Biochemist: The target is the pyruvate dehydrogenase complex repressor from Enterobacteriaceae: MIVMPRRLSDEIASRVRALIEEQQLEAGMKLPAERQLAAQLGVSRNSLREALATLVSEGVLLSRRGGRDLCALAA

The starting nanobody, numbered sequentially along the chain, is: QVQLQESGGGLVQAGGSLRLSCAASGRTDSIKNVGWFRQAPGKEREFVAAITRILGATYDADSVKGRFAISRDNAKNTVYLQMNSLKPEDTAVYYCAASERPGGLRRPEAYEYWGQGTQVTVSS

Structure prediction before any mutation:
Amino acid sequence: MIVMPRRLSDEIASRVRALIEEQQLEAGMKLPAERQLAAQLGVSRNSLREALATLVSEGVLLSRRGGRDLCALAA
Amino acid sequence: QVQLQESGGGLVQAGGSLRLSCAASGRTDSIKNVGWFRQAPGKEREFVAAITRILGATYDADSVKGRFAISRDNAKNTVYLQMNSLKPEDTAVYYCAASERPGGLRRPEAYEYWGQGTQVTVSS
């Protein structure tokens, strides 16, 4: 079994996922803009962008309006 | 143990804009959600918009979507409601509310703390 090193973006995705669950975000709730969220989490915008893309691919978030809006999906 | 004070209400013509503020004081670190509700005479209190404190995620009622935007300034412990394209139907007393528990953002019963309200009047 090969254990890959944990990427920074994977750690950030886990943090965001945990916050979504802790705050019980409902489907349709809109996340803050990427710059604001990166500042809040203390991470680079690029690392956050990768993490958010992962969450969209996993069905945790929905990308709308050409990627300008990220909304929570139903848990 | 949390006090909320709304400001920014007033009289405005249809199509105009107002920005409401909700300043929180006291034990604000315990707050999970802040919401705006409104009540017109003879009607029940209606959900307008809400924001979570940690992530800053937002939800807007369908009746105001695209016209109102909720936001926050954590450094000032203040939540705002930007109201654009105002209509006479938006006339109401607007209340800020805060909850220490997650979830239930659209229900008035989920909120433990309430401001005194600020009147918004939209003339045609």

Structural biologist: Every structure and effect discussed here comes from computed predictions of the interface, not from measurement.

Biochemist: What does p.Thr52Tyr + p.Thr58Trp do in the nanobody's CDR2?

Structural biologist: It is predicted to bind worse. Thr52 hydrogen-bonds to target Gln23, whereas Tyr52 bonds to the backbone of target Gln23 and Gln24 and rests on Leu25 and Met29. Trp58 keeps the backbone pairing with target Lys30 and adds packing there. However, binder Leu55 loses its hydrogen bond to target Gln23 and its contact with Ile20, so the rings may disturb the loop's fit.

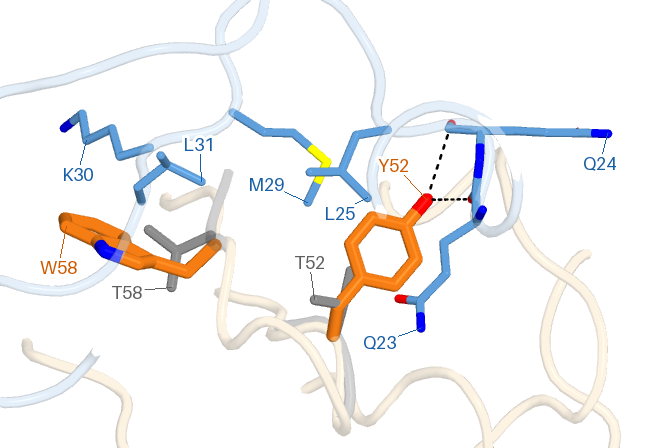
Edits p.Thr52Tyr + p.Thr58Trp near target Gln23, Met29 and Lys30, with old side chains gray, new ones orange and target residues blue. These views use one predicted model apiece and draw its polar contacts as dashes; only those that persist from model to model count as bonds in the text.

Biochemist: And p.Glu100Pro + p.Leu105Val, in CDR3?

Structural biologist: Computed binding goes up, making this the baseline. Position 100 has no persistent target contact either way, and Val105 sits against target Met29 as leucine does. Binder Arg106 gains a hydrogen bond to the backbone of target Ala27, while Leu55 loses its bond to target Gln23. Proline may stiffen CDR3 helpfully, but the two edits cannot be separated.

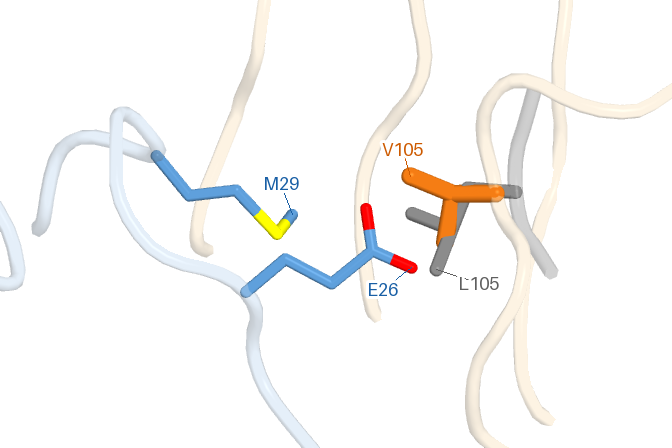
Edit p.Leu105Val beside target Glu26 and Met29.

Biochemist: What about p.Pro108Leu, further along CDR3?

Structural biologist: It is predicted to be tolerated, with no real change. Neither residue makes lasting contact with the target, and the baseline keeps proline.

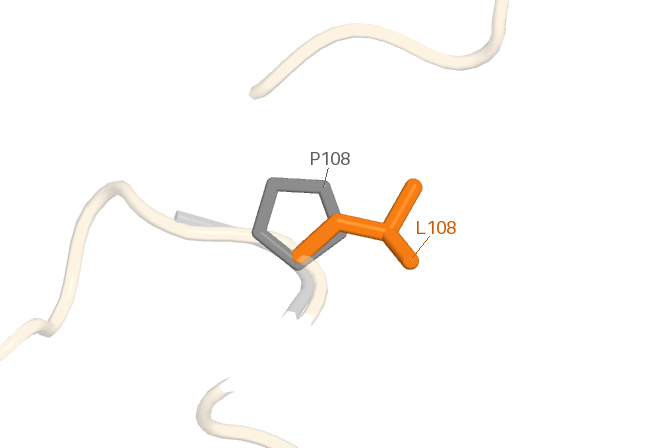
Edit p.Pro108Leu, with no target residue close enough to draw.

Biochemist: How does p.Thr58Met fare in CDR2?

Structural biologist: The modelled interface deteriorates sharply. Thr58 pairs backbone to backbone with target Lys30, a strand residue, and the mutant cannot be placed reliably. Methionine offers the same backbone groups, so that contact does not explain the loss.

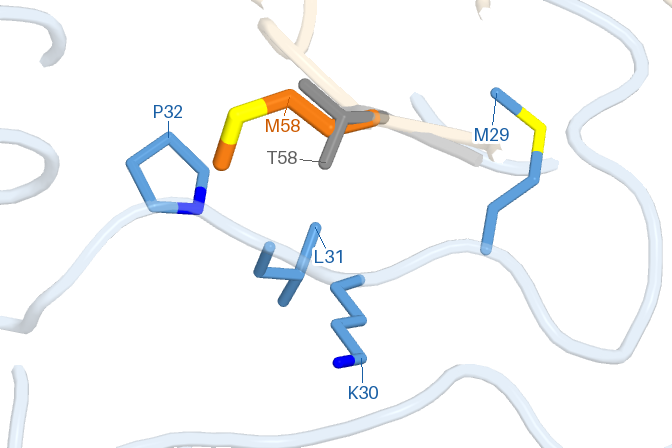
Edit p.Thr58Met overlaid on the baseline pose, near target Met29, Lys30 and Pro32.

Biochemist: Suppose we take p.Ile54Arg + p.Leu55Gln + p.Gly103Asp, across both loops?

Structural biologist: Predicted affinity decreases greatly. In the baseline, Ile54 lies against target Leu19 and Gln23, and Leu55 against target Leu19, Ile20 and Leu31. The mutant docks differently: Arg54 hydrogen-bonds to target Gln24 and Glu26, and Gln55 meets Glu26 and Met29. Binder position 103 moves from grazing target Gln23, Gln24 and Glu26 to touching Val60 and Leu73. Polar replacements may suit the original hydrophobic patch poorly.

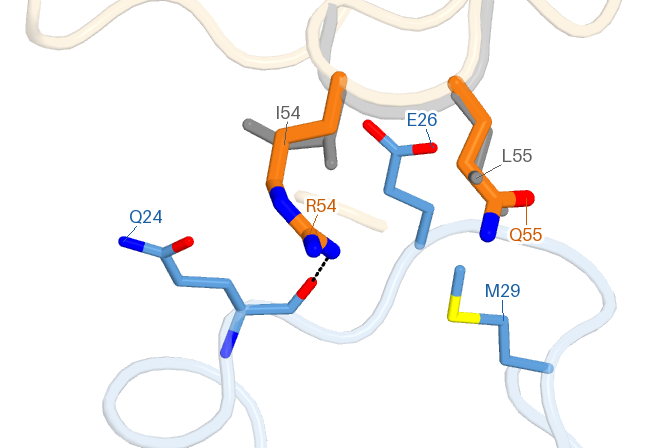
Edits p.Ile54Arg + p.Leu55Gln near target Gln24, Glu26 and Met29, with the baseline binder overlaid on the mutant's pose.

Biochemist: What happens with p.Leu55Trp + p.Thr58Tyr + p.Gly104Ser?

Structural biologist: This is predicted to be very damaging, and no dependable binding mode emerges. Tryptophan may be too large for Leu55's place by target Leu19. The other edits alter binder residues whose backbones bond to target Lys30 and Glu26, so any of the three could be responsible.

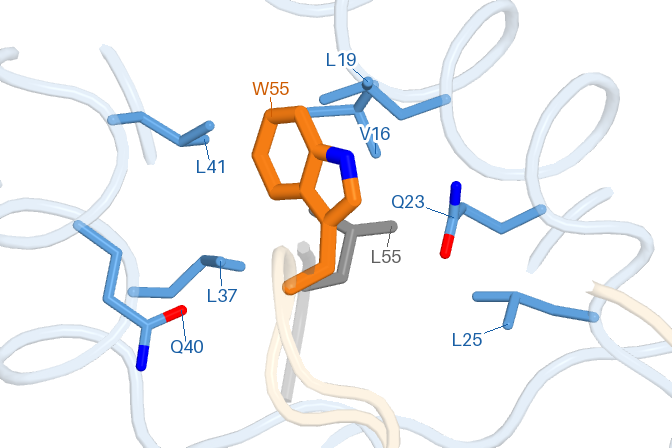
Edit p.Leu55Trp overlaid on the baseline pose, among target Leu19, Gln23, Leu25 and Leu37.

Biochemist: And p.Leu55Gly + p.Gly56Arg + p.Gly103Glu?

Structural biologist: Computed binding goes down steeply, leaving the placement uncertain. Gly55 has no side chain to cover the target's hydrophobic patch. Long, charged residues also replace two binder glycines that skim the surface, Gly56 by target Lys30, Pro32 and Gln40, and Gly103 by target Glu26, where another acid could be repelled.

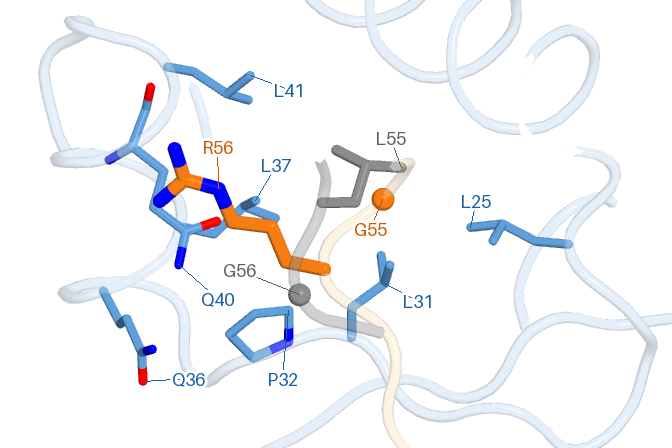
Edits p.Leu55Gly + p.Gly56Arg overlaid on the baseline pose, near target Leu25, Pro32 and Gln40.

Biochemist: Where does p.Ile54Arg + p.Ala57Gly + p.Arg106Tyr lead?

Structural biologist: It is predicted to bind far worse, with no trustworthy docking. Arg54 brings charge near target Leu19, and Gly57 lacks the methyl that touches target Leu25 and Met29. Tyr106 cannot reproduce the salt bridge to target Glu26 made by Arg106, which also bonds to the Ala27 backbone. Each could contribute.

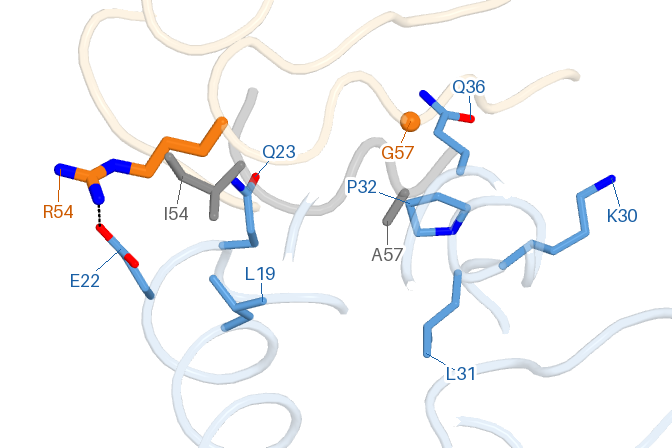
Edits p.Ile54Arg + p.Ala57Gly near target Leu19, Gln23 and Lys30.

Biochemist: What about p.Asp29Ser in CDR1, together with p.Arg53Met + p.Ile54Gln in CDR2?

Structural biologist: The modelled interface improves, and all three enter the baseline. Binder position 29 has no stable contact before or after, and Met53 gives up arginine's faint touch on target Gln23. Gln54 stays against target Gln23 but leaves Leu19. Binder Leu55 regains its backbone bond to target Gln23 while losing Ile20 and Leu31, and Ala57 loses target Met29. These mixed shifts offer no clear explanation.

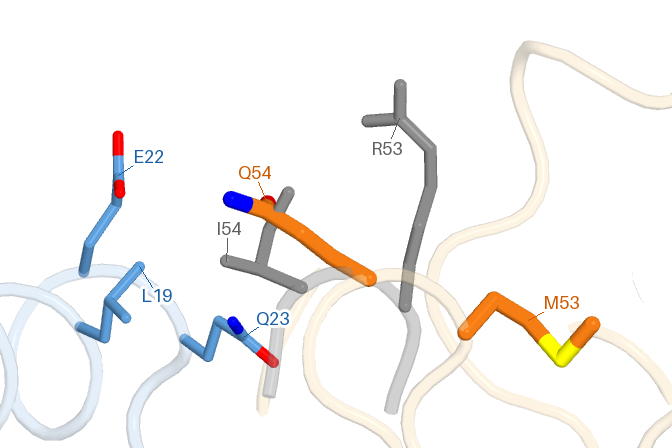
Edits p.Arg53Met + p.Ile54Gln near target Leu19, Glu22 and Gln23.

Biochemist: How does CDR2 respond to p.Ala57Gln + p.Thr58Tyr?

Structural biologist: Predicted affinity decreases markedly, and the complex is poorly defined. Ala57 nestles against target Leu25, right beside Thr58's pairing with target Lys30. Larger side chains might prevent that close approach.

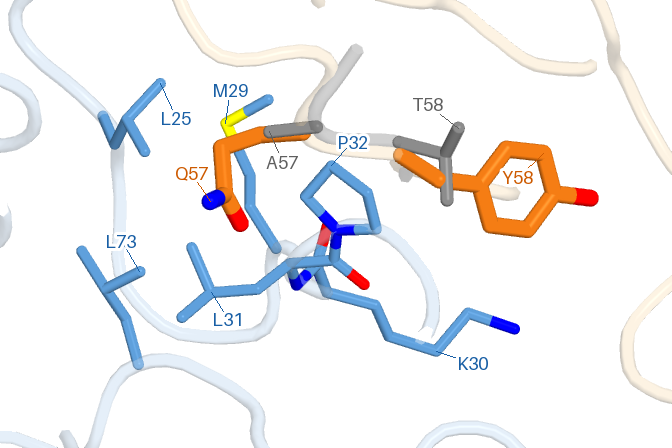
Edits p.Ala57Gln + p.Thr58Tyr overlaid on the baseline pose, near target Leu25, Met29 and Lys30.

Biochemist: And p.Leu55Tyr + p.Gly56Leu + p.Pro102Leu?

Structural biologist: That combination is predicted to be severely damaging, and it yields no reliable arrangement. Tyr55 and Leu56 add bulk where leucine meets target Leu19 and glycine brushes target Lys30 and Pro32. Leu102 replaces a rigid ring resting on target Gln23 and Gln24. Crowding is plausible, though the culprit is unclear.

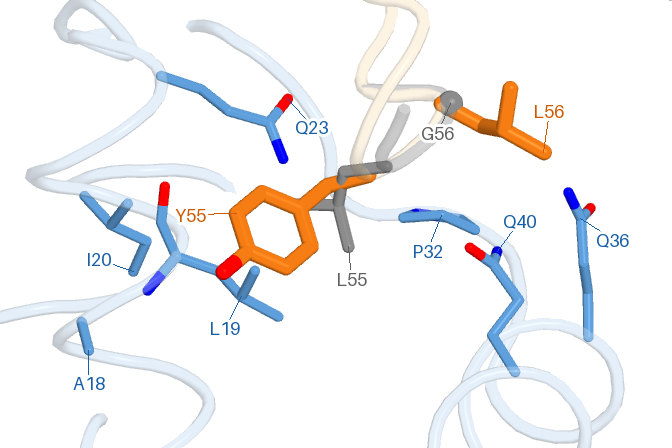
Edits p.Leu55Tyr + p.Gly56Leu overlaid on the baseline pose, near target Leu19, Gln23 and Pro32.

Biochemist: What does p.Arg107Pro do in CDR3?

Structural biologist: Computed binding goes down a long way, and the docking becomes uncertain. Arg107 has no consistent target contact, so the cause is probably indirect. Proline restricts the backbone and removes its amide hydrogen, which may distort the loop.

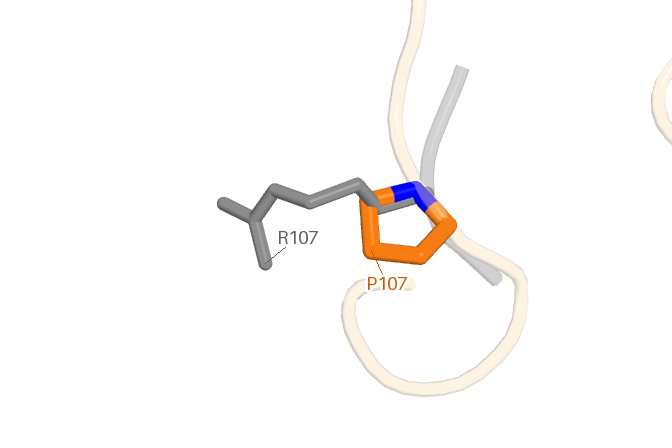
Edit p.Arg107Pro overlaid on the baseline pose, with no target residue close enough to draw.

Biochemist: What comes of p.Leu55Ile + p.Gly103Pro + p.Val105Ile?

Structural biologist: The mutant is predicted to bind about as well, so the baseline stays. Ile55 keeps leucine's contacts with target Leu19 and Gln23, adds Leu25 and Leu37, and bonds through its backbone to Gln40. Pro103 leans on target Gln24, while Ile105 retains target Met29 and adds a backbone bond to Glu26. These nonpolar residues seem to fit, but extra contacts bring no computed gain.

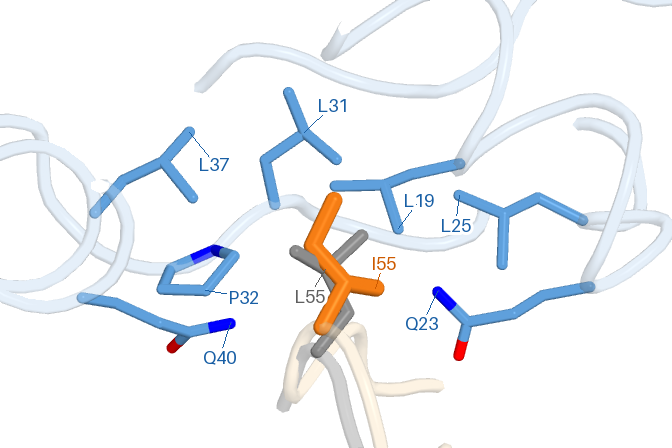
Edit p.Leu55Ile among target Leu19, Gln23, Leu25, Leu37 and Gln40.

Biochemist: And p.Tyr59Asp, in CDR2?

Structural biologist: It is predicted to be advantageous and joins the baseline. Tyrosine touches target Gly28 and Met29, aspartate only Met29. The binder's framework Arg72 regains a hydrogen bond to target Gln40, while Arg106 loses its salt bridge to target Glu26. The smaller residue may let the nanobody settle better, although the contacts do not establish that.

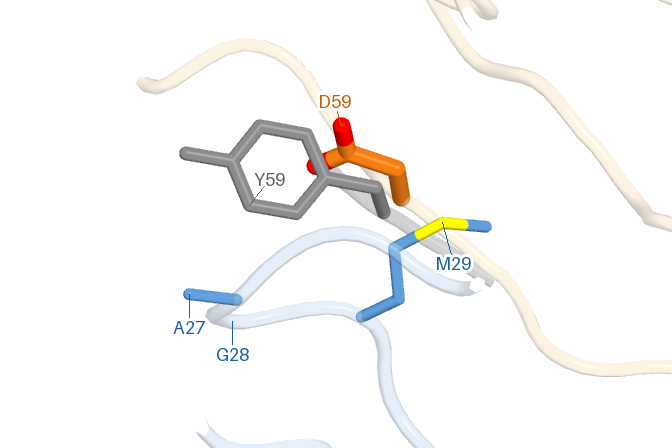
Edit p.Tyr59Asp beside target Ala27, Gly28 and Met29.

Biochemist: How about p.Thr58Met + p.Gly104Asn?

Structural biologist: Predicted affinity is essentially unchanged, and neither edit is kept. Met58 preserves the pairing with target Lys30, while Asn104 only grazes target Glu26, without glycine's backbone bond. Since p.Thr58Met alone is predicted to be very damaging on an earlier baseline, its effect seems to depend on the surrounding sequence.

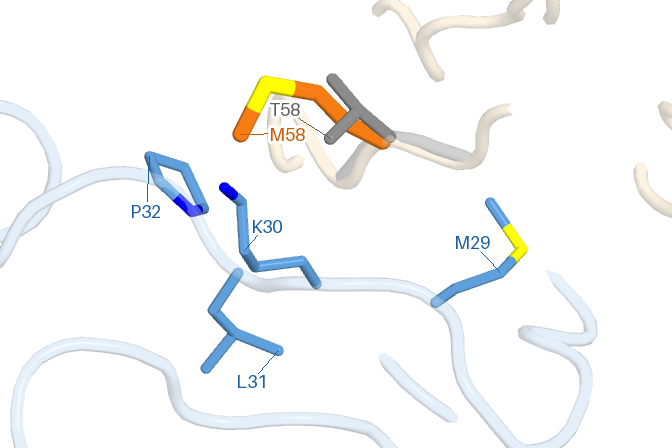
Edit p.Thr58Met near target Met29, Lys30 and Pro32.

Biochemist: What about p.Gln54Gly + p.Asp59Tyr + p.Pro100Glu?

Structural biologist: The modelled interface deteriorates. Gln54 lies against target Leu19 and Gln23 in this baseline, whereas glycine just skims Gln23 and Gln40. Tyr59 touches target Gly28 again, and Glu100, like proline, makes no regular contact. Lost packing may matter, but the mutant also reverses two edits from earlier gains.

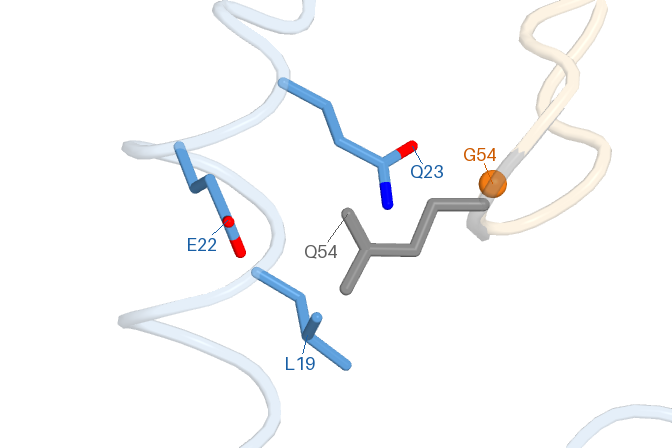
Edit p.Gln54Gly near target Leu19, Glu22 and Gln23.

Biochemist: And p.Thr52Phe + p.Met53Asn + p.Gly103Thr?

Structural biologist: It is predicted to bind much worse. Phe52 covers target Gln23, Leu25 and Met29 but lacks the hydroxyl for threonine's bond to Gln23. Asn53 and Thr103 make little or no contact. Binder Leu55 and Arg72 lose their bonds to target Gln23 and Gln40, and Pro102 leaves target Gln24. As with tyrosine, a ring at 52 may displace its neighbours.

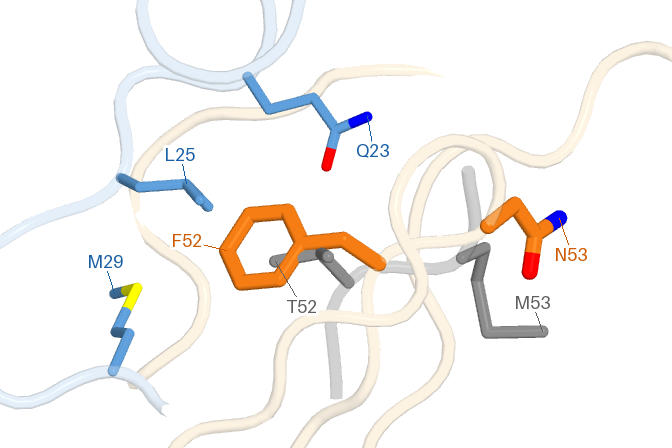
Edits p.Thr52Phe + p.Met53Asn near target Gln23, Leu25 and Met29.

Biochemist: Which design comes out best overall?

Structural biologist: The one carrying p.Asp29Ser + p.Arg53Met + p.Ile54Gln + p.Tyr59Asp + p.Glu100Pro + p.Leu105Val. It has a confidently modelled interface and is predicted to bind far better than the start: QVQLQESGGGLVQAGGSLRLSCAASGRTSSIKNVGWFRQAPGKEREFVAAITMQLGATDDADSVKGRFAISRDNAKNTVYLQMNSLKPEDTAVYYCAASPRPGGVRRPEAYEYWGQGTQVTVSS

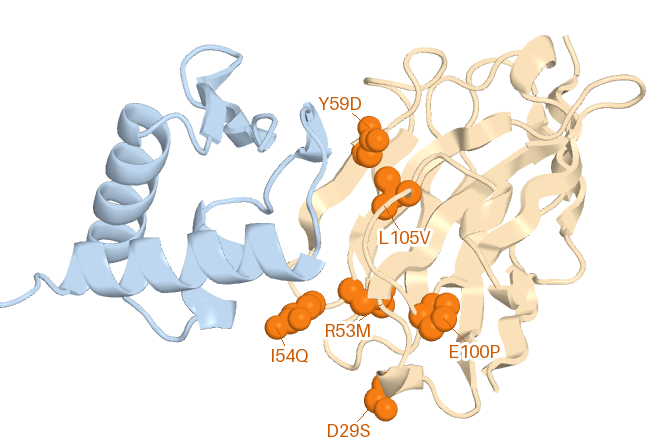
The whole final complex, with the target pale blue, the binder pale orange and side chains that differ from the start as orange spheres.

Biochemist: What does this target want from a binder?

Structural biologist: The predictions favor a compact CDR2: Thr52 bonding to target Gln23, glutamine at 54 and leucine or isoleucine at 55 against target Leu19 and Gln23, and little Ala57 against target Leu25. Binder position 58 pairs its backbone with target Lys30, with threonine the safest choice, and aspartate beats tyrosine at 59, beside target Met29.

Framework Arg72 bonds to target Gln40. In CDR3, Pro102 rests on target Gln23 and Gln24, Gly104 bonds to target Glu26, and an aliphatic residue at 105 covers target Met29.

The predictions disfavor proline at binder position 107. They also disfavor mutants with aromatics at 52, 55 or 58, arginine at 54, glycine or glutamine at 55 or 57, or bulk at 56, though that evidence comes from combined edits. Preserving the loops' fit appears to matter more than adding contacts.